The binder covers a surface of a bacterial CoA-binding protein where helices and adjoining loops present a mixture of nonpolar and charged side chains. All structures and binding effects described here come from computation, and none has been measured at the bench.

The target sequence is: MMPDNELTDILRSARTIAIVGLSDDPNRPSYAVARFLQQKGYQILPVNPKLPGPVLGVQPYASLRDIVEHVDIVDVFRRAEFIPEIVEDAIVIQTNTVWMQLSVVHEEAALQARRAGINVIMDRCIAIEHRRLSRYAEMDLVS

The starting design, a 69-residue minibinder, is: NIAEIVEEILEYLIENKRFEEYFDLLSRFFKKIQAADLDDEDGGSSELSAVATKFMDLATKADKKLKKQ

Modelled complex:
């Protein structure tokens, strides 16, 4: 389990977050989380080949591999069966962290990412953790 | 309904400065919403998924209130 000081460092140092499986439906969890992160000042990059147009004012990517800027966090809203290919893509683009959302767990792919030097968080909501860590006042002013 | 009851409990917990319980309940409830959403990946959200934005907005409002303490 990753200690709070490491989580804080990851969230405080990050600037660009790619959200894999981001929906354009405002009522879905991925949209709610993306909106929160954007409001906190993160650059959000939508990754979903099914998106027909911009989400939260940002043109989507079909794949992580299409992103040319550095990605600090790959935030994942996909079923476990898709995690191995997402982790492969995360390794190729050399992201710093793969963050698997609530109910998203894949231990084998997580091990693969960690062996490549990538931080892995599983089964946690990045927005809830951001709120929790900011409530204790050490992170809020950066984001 | 259950969503309204959870909202009332979350408000009670934040108002009474029971922060660990607040974030634990928030995570547990949002996990149920996320699990249902993953099962319906292609389309219509469940009733639980439809409240995700509302809960995040409510949590943000509650957090701002407590920063003034």
């Amino acid at each position: 389990m990753m200690p709070d000081n490491e989580l804080t460092d990851i969230l405080r140092s990050a600037r660009t977050i790619a959200i894999v499986g981001l929906s354009d439906d405002p009522n879905r969890p991925s949209y709610a989380v993306a909106r929160f992160l954007q409001q906190k000042g993160y650059q959000i990059l939508p990754v979903n080949p099914k998106l027909p147009g911009p989400v939260l004012g940002v043109q989507p990517y079909a794949s992580l591999r299409d992103i040319v800027e550095h990605v600090d966090i790959v935030d994942v809203f996909r079923r476990a069966e898709f995690i191995p290919e997402i982790v492969e893509d995360a390794i190729v683009i050399q992201t710093n962290t793969v963050w698997m959302q609530l109910s998203v767990v894949h231990e084998e792919a997580a091990l693969q990412a960690r062996r490549a030097g990538i931080n892995v968080i599983m089964d946690r909501c990045i927005a809830i953790e951001h709120r929790r860590l900011s409530r204790y006042a050490e992170m809020d002013l950066v984001s | 309904n259950i969503a309204e009851i959870v909202e009332e409990i979350l408000e009670y917990l934040i108002e009474n400065k029971r922060f660990e319980e607040y974030f634990d309940l928030l995570s547990r409830f949002f996990k149920k919403i996320q699990a249902a959403d993953l099962d319906d990946e292609d389309g219509g959200s469940s009733e639980l998924s439809a409240v995700a934005t509302k809960f995040m907005d409510l949590a943000t409002k509650a957090d701002k209130k407590l920063k003034k303490q």

Its second and third helices face the target, joined by a loop. Each mutant is made from the best design so far, the incumbent, and compared with it. Changed residues always belong to the binder, and their contact partners to the target.

The first mutant, Thr53Pro with Thr60Asp and Leu66Ile, is a much better predicted binder. Asp60 turns a hydrogen bond with target Arg131 into a salt bridge, and Ile66 rests against Arg135, which leucine only grazed. Pro53 exchanges a hydrogen bond to the target's Pro26 backbone for packing against Asn27. Charge pairing plausibly helps, although no change is tested alone. All three pass into the new incumbent.

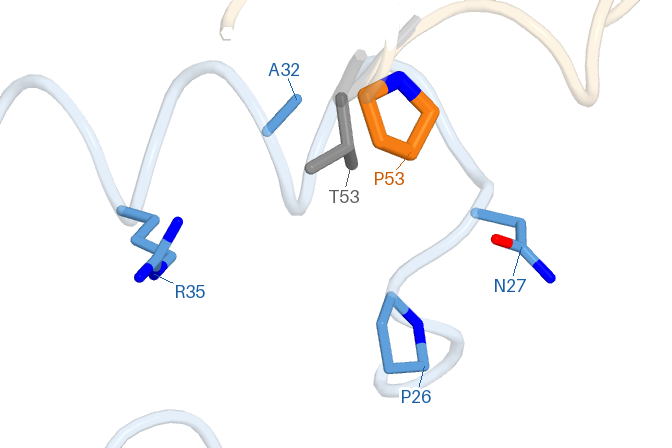
Thr53Pro is shown with the old side chain gray, the new one orange, and target Pro26, Asn27, Ala32 and Arg35 blue. Only one of the repeated predictions is pictured each time, with dashes for its possible hydrogen bonds; the text counts only contacts that most of the models share.

With Glu41Met, Pro53Tyr and Asp63Glu, computed binding goes down sharply. Methionine cannot keep Glu41's salt bridges to target Arg78 and Arg79, and Tyr53 only brushes Asn27. Glu63 retains its charge yet loses the bridge to Arg131, suggesting that an acid's length matters too.

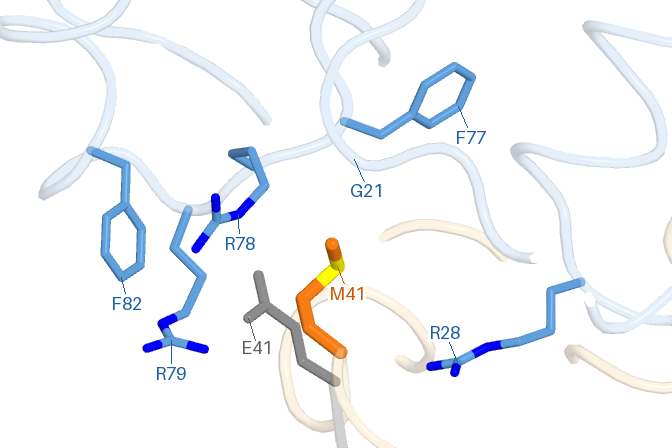
Glu41Met is shown with target Gly21, Arg28, Arg78 and Arg79.

Phe30Asp, Lys31Arg and Met56Arg are predicted to destabilize the complex greatly. Phe30 lies against target Pro29, Leu102, Cys125 and Ile128, whereas aspartate reaches only Leu102 and Ile128. Arg31 preserves the salt bridge to Asp123, but Arg56 loses Val33. Placing charges on nonpolar surface is the likely cost.

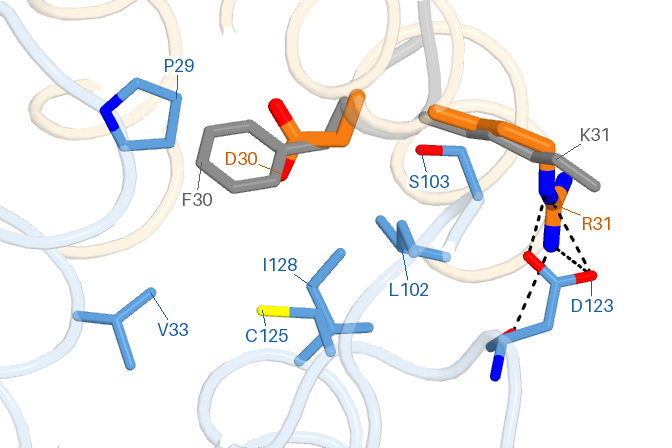
Phe30Asp and Lys31Arg appear with target Pro29, Leu102, Asp123, Cys125 and Ile128.

Combining Phe23Glu, Leu38Phe and Ser49Asn makes the modelled interaction much weaker. Glu23 gains a salt bridge to target Arg135 but gives up the ring's packing against Arg131, and binder Phe19 leaves Arg135. Phe38 adds Phe77 and Val104 while losing Ser103, and position 49 stays peripheral. The new contacts apparently cannot repay those lost.

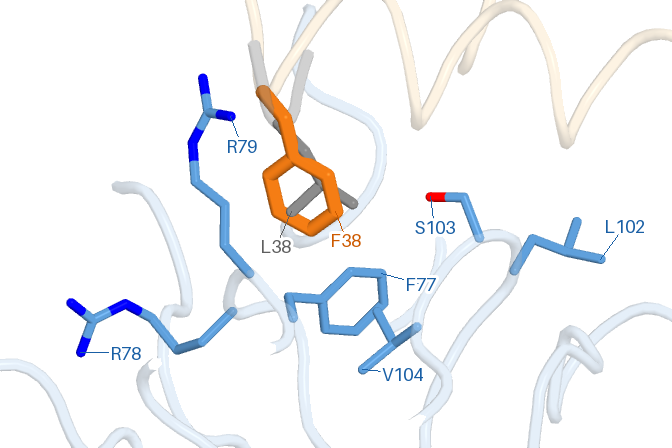
Leu38Phe is shown among target Phe77, Arg78, Arg79, Ser103 and Val104.

The mutant carrying Ser27Trp, Asp37Tyr and Asp40Tyr is a far poorer predicted binder. Trp27 finds target Leu102 and Ile128, and Tyr40 hydrogen-bonds to Asn48 and Arg78, but Asp37's salt bridge to Arg28 disappears. The binder shifts, perhaps to accommodate the added bulk, and its Phe19 and Phe23 lose their arginine partners.

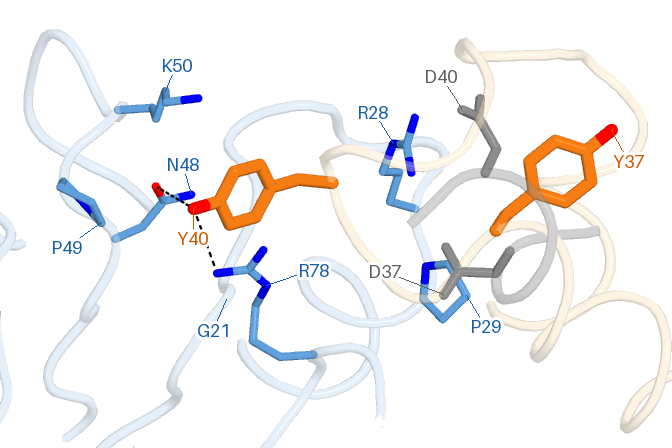
Asp40Tyr and Asp37Tyr appear with target Arg28, Asn48, Lys50 and Arg78, the old binder overlaid on the new pose.

Glu20Ser, Phe23Leu and Asp60Leu send computed binding steeply down. Ser20 hardly meets the target, and Leu23 keeps phenylalanine's partners. Leu60 trades the salt bridge with target Arg131 for contact with Phe36, while binder Met56 and Ala59 also lose contacts with Arg131. A looser hold on that arginine may explain the result.

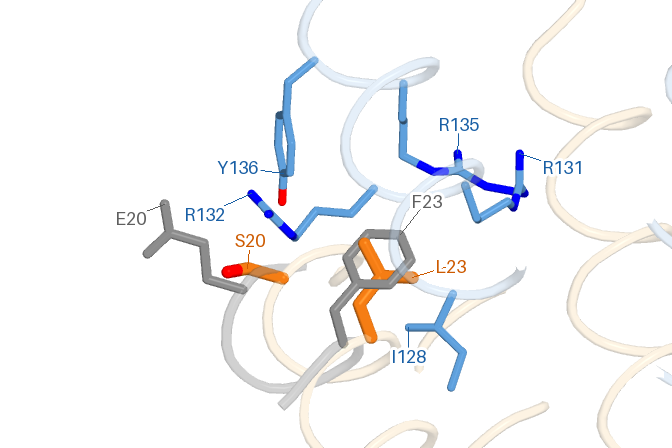
Phe23Leu and Glu20Ser are shown with target Arg131, Arg132, Arg135 and Tyr136.

With Glu20Lys, Ser49Gly and Ala52Arg, the modelled interaction gets much weaker. Lys20 gains a backbone hydrogen bond with target Tyr136, but Arg52 brings positive charge close to Arg28. Repulsion is a reasonable explanation, and the flexible Gly49 may also loosen the binder's third helix.

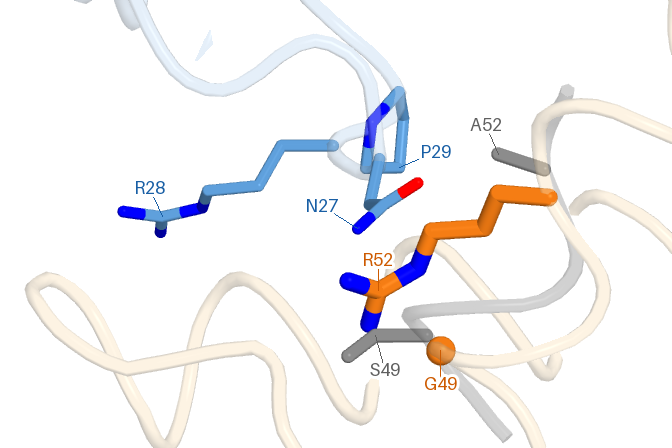
Ala52Arg and Ser49Gly appear beside target Asn27, Arg28 and Pro29.

Ala35Leu, Ala52Val and Ala59Arg together give a much poorer predicted binder. Leu35 gains packing against target Ser103, but Val52 only skims Pro29, and Arg59 has no lasting contact where alanine lay against Arg131. Small side chains at 52 and 59 seem to let the helix approach closely.

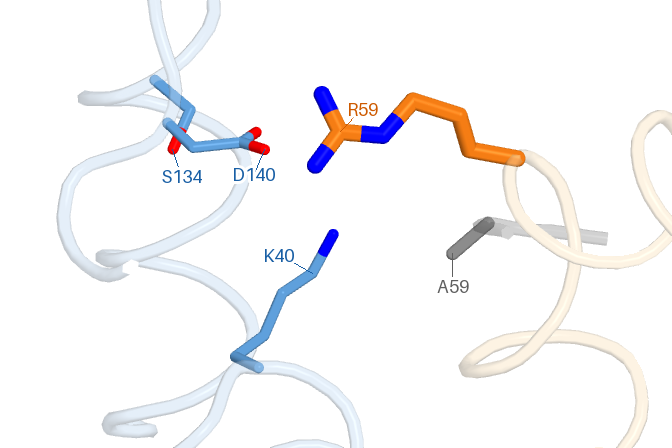
Ala59Arg is shown with target Lys40, Ser134 and Asp140, the old binder superimposed on the new pose.

Computed binding goes down with Met56Pro, Ala59Asp and Asp60Ala. Pro56 loses methionine's packing against target Ala32 and Val33, Asp59 leaves Arg131, and Ala60 cannot form the salt bridge to it. Proline, which lacks a backbone amide hydrogen, may also disturb the middle of this helix.

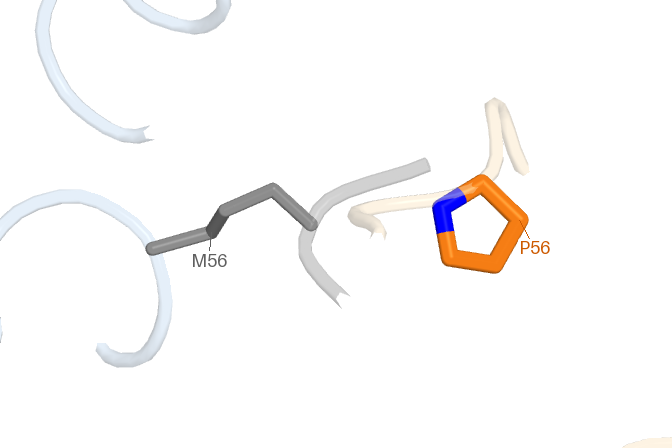
Met56Pro is shown with the old binder overlaid on the new pose and no target residue near enough to draw.

The combination of Ala35Leu, Pro53Leu and Met56Phe is predicted to destabilize the complex substantially. Leu35 again meets target Ser103 and Leu53 keeps Asn27, but Phe56 loses Val33 and the backbone hydrogen bond with Arg131. Binder Ala52 also leaves target Pro29, suggesting that the bulkier helix face seats less well.

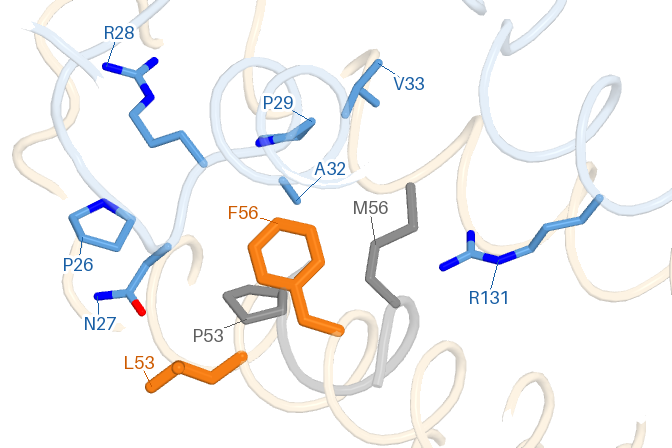
Met56Phe and Pro53Leu appear with target Asn27, Ala32, Val33 and Arg131.

Ser27Val, Pro53Tyr and Asp63Trp leave the modelled interaction far weaker. Each new side chain finds packing: Val27 with target Ile128, Tyr53 with Pro26 and Asn27, and Trp63 with Ser134 and Arg135. Losing Asp63's salt bridge to Arg131, along with some of binder Leu38's contacts, probably outweighs these gains.

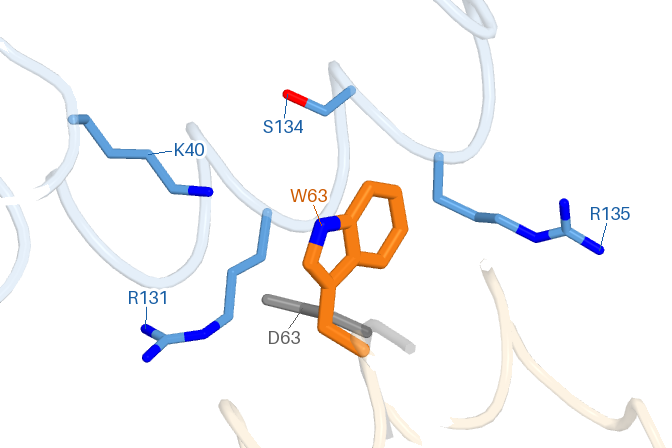
Asp63Trp is shown with target Arg131, Ser134 and Arg135.

The mutant with Glu41Arg, Met56Ile and Ala59Pro is a poorer predicted binder. Ile56 keeps methionine's contacts and adds target Phe36, and Pro59 still touches Arg131, though without the backbone hydrogen bond. The charge reversal is a likely contributor, since Arg41 forfeits the bridges to Arg78 and Arg79 and sits near the target's positive Lys50.

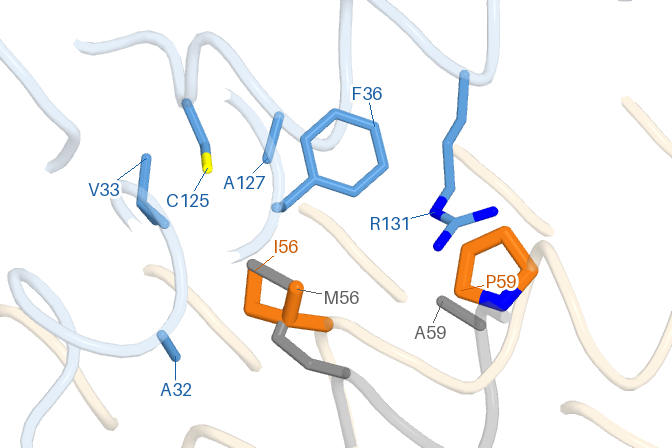
Met56Ile and Ala59Pro appear with target Ala32, Val33, Phe36 and Arg131.

Ala35Tyr, Glu41Tyr and Met56Gln are predicted to destabilize the complex. Tyr35 lies against target Ser103, Tyr41 offers Arg78 a hydrogen bond in place of the salt bridges, and Gln56 hydrogen-bonds to Arg131 but loses Val33. Neutral polar groups appear to be incomplete substitutes for charge pairing and nonpolar packing.

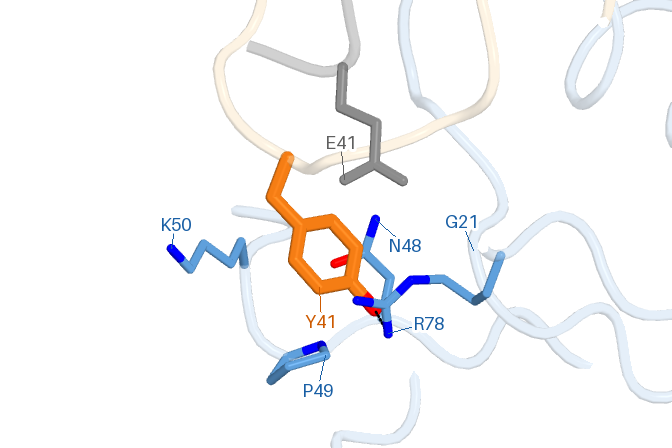
Glu41Tyr is shown with target Asn48, Pro49, Lys50 and Arg78, the old binder overlaid on the new pose.

For Leu26Phe, Leu38Asp and Glu41Asp, computed binding goes down a long way. Phe26 keeps target Ile128, but Asp38 loses leucine's packing against Arg78, Arg79 and Ser103. Asp41 touches Lys50 and no longer bridges to the arginines, perhaps because it is too short. Binder Phe19, Phe23 and Phe30 also shed contacts.

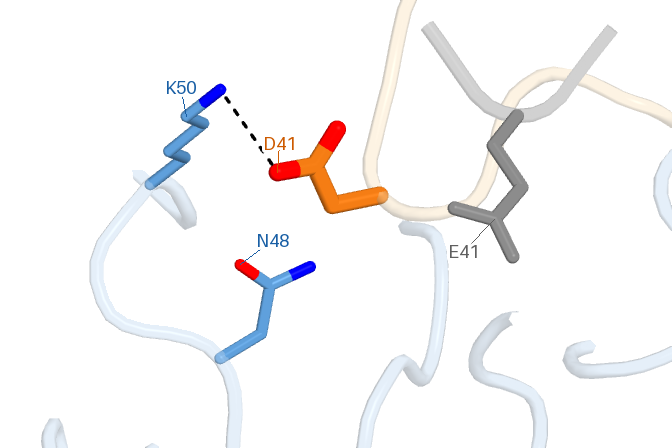
Glu41Asp appears with target Asn48 and Lys50, the old binder superimposed on the new pose.

With Phe19Tyr, Phe23Tyr and Ser27Thr, the modelled interaction gets stronger. Tyr19 stays against target Arg135, Tyr23 adds Arg135 to Arg131 and Arg132, and Thr27 remains marginal. Tyrosine keeps a flat ring for arginine to lie on and adds a hydroxyl suited to polar surroundings, which may help, though the credit cannot be divided. This mutant becomes the incumbent.

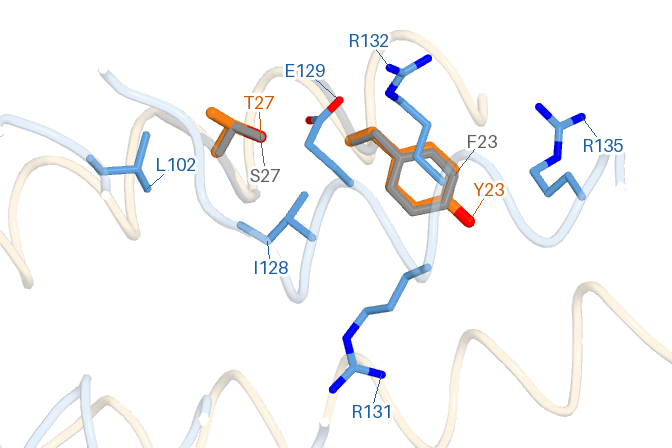
Phe23Tyr and Ser27Thr are shown with target Leu102, Ile128, Arg131, Arg132 and Arg135.

Phe30Gly, Lys31Val and Met56Tyr produce a far poorer predicted binder. Gly30 all but vacates the nonpolar patch around target Leu102, and Val31 loses the salt bridge to Asp123. Tyr56 meets Pro29, Ala32 and Val33 but gives up Phe36 and the backbone hydrogen bond with Arg131. Its ring apparently cannot compensate for the losses on the neighbouring helix.

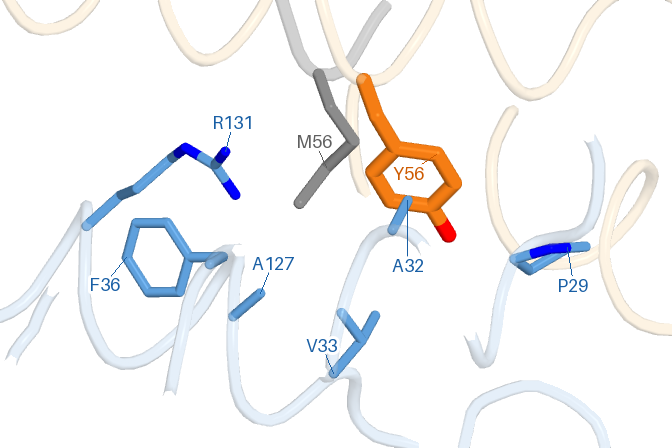
Met56Tyr appears among target Pro29, Ala32, Val33, Phe36 and Arg131.

Asp37Asn, Leu38Ala and Glu41Ile bring computed binding down. Asn37 holds target Arg28 through hydrogen bonds instead of a salt bridge, and Ala38 scarcely reaches Arg79. Ile41 lies against Lys50 and Arg78 without balancing their charge. Lost charge pairing and lost leucine packing probably both contribute.

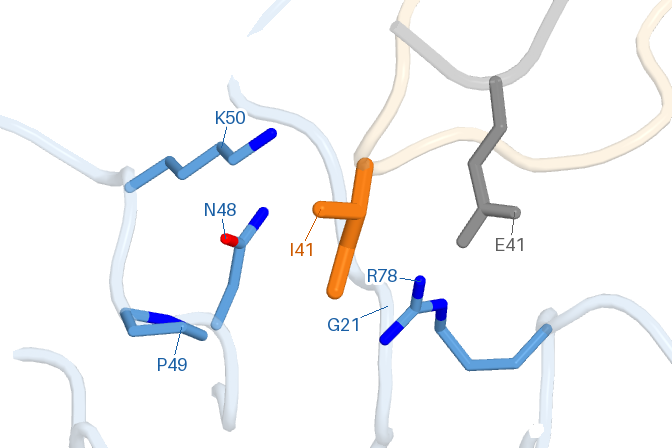
Glu41Ile is shown with target Gly21, Asn48, Lys50 and Arg78, the old binder overlaid on the new pose.

The best design overall carries Phe19Tyr, Phe23Tyr, Ser27Thr, Thr53Pro, Thr60Asp and Leu66Ile. It is a much better predicted binder than the starting design, and its interface is modelled with confidence.

Its sequence is: NIAEIVEEILEYLIENKRYEEYYDLLTRFFKKIQAADLDDEDGGSSELSAVAPKFMDLADKADKKIKKQ

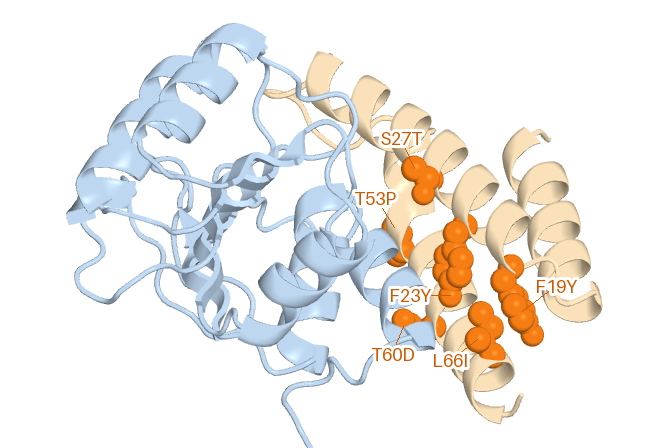
The whole final complex shows the target in pale blue, the binder in pale orange, and side chains that differ from the start as orange spheres.

Because every mutant combines changes, the preferences of single positions remain inferences. The predictions favor a nonpolar centre, with binder Phe30 covering target Pro29, Leu102, Cys125 and Ile128. Around it, Leu26 meets Ile128, Leu38 rests against Arg78, Arg79 and Ser103, and a flexible Met56 fits against Ala32 and Phe36.

They also favor acids of suitable length facing the target's basic residues: Asp37 for Arg28, Glu41 for Arg78 and Arg79, Asp42 for Lys50, and Asp60 and Asp63 for Arg131. Binder Lys31 supplies the opposite pairing with target Asp123. Tyrosines at binder positions 19 and 23, with Ile66, cover the target's arginine-rich helix, while Pro53 and the small Ala52 and Ala59 suit the close approach of the binder's third helix.

The predictions argue against removing the ring at binder position 30, placing positive charge at 41, 52 or 59, crowding the third helix, or exchanging a salt bridge for extra packing.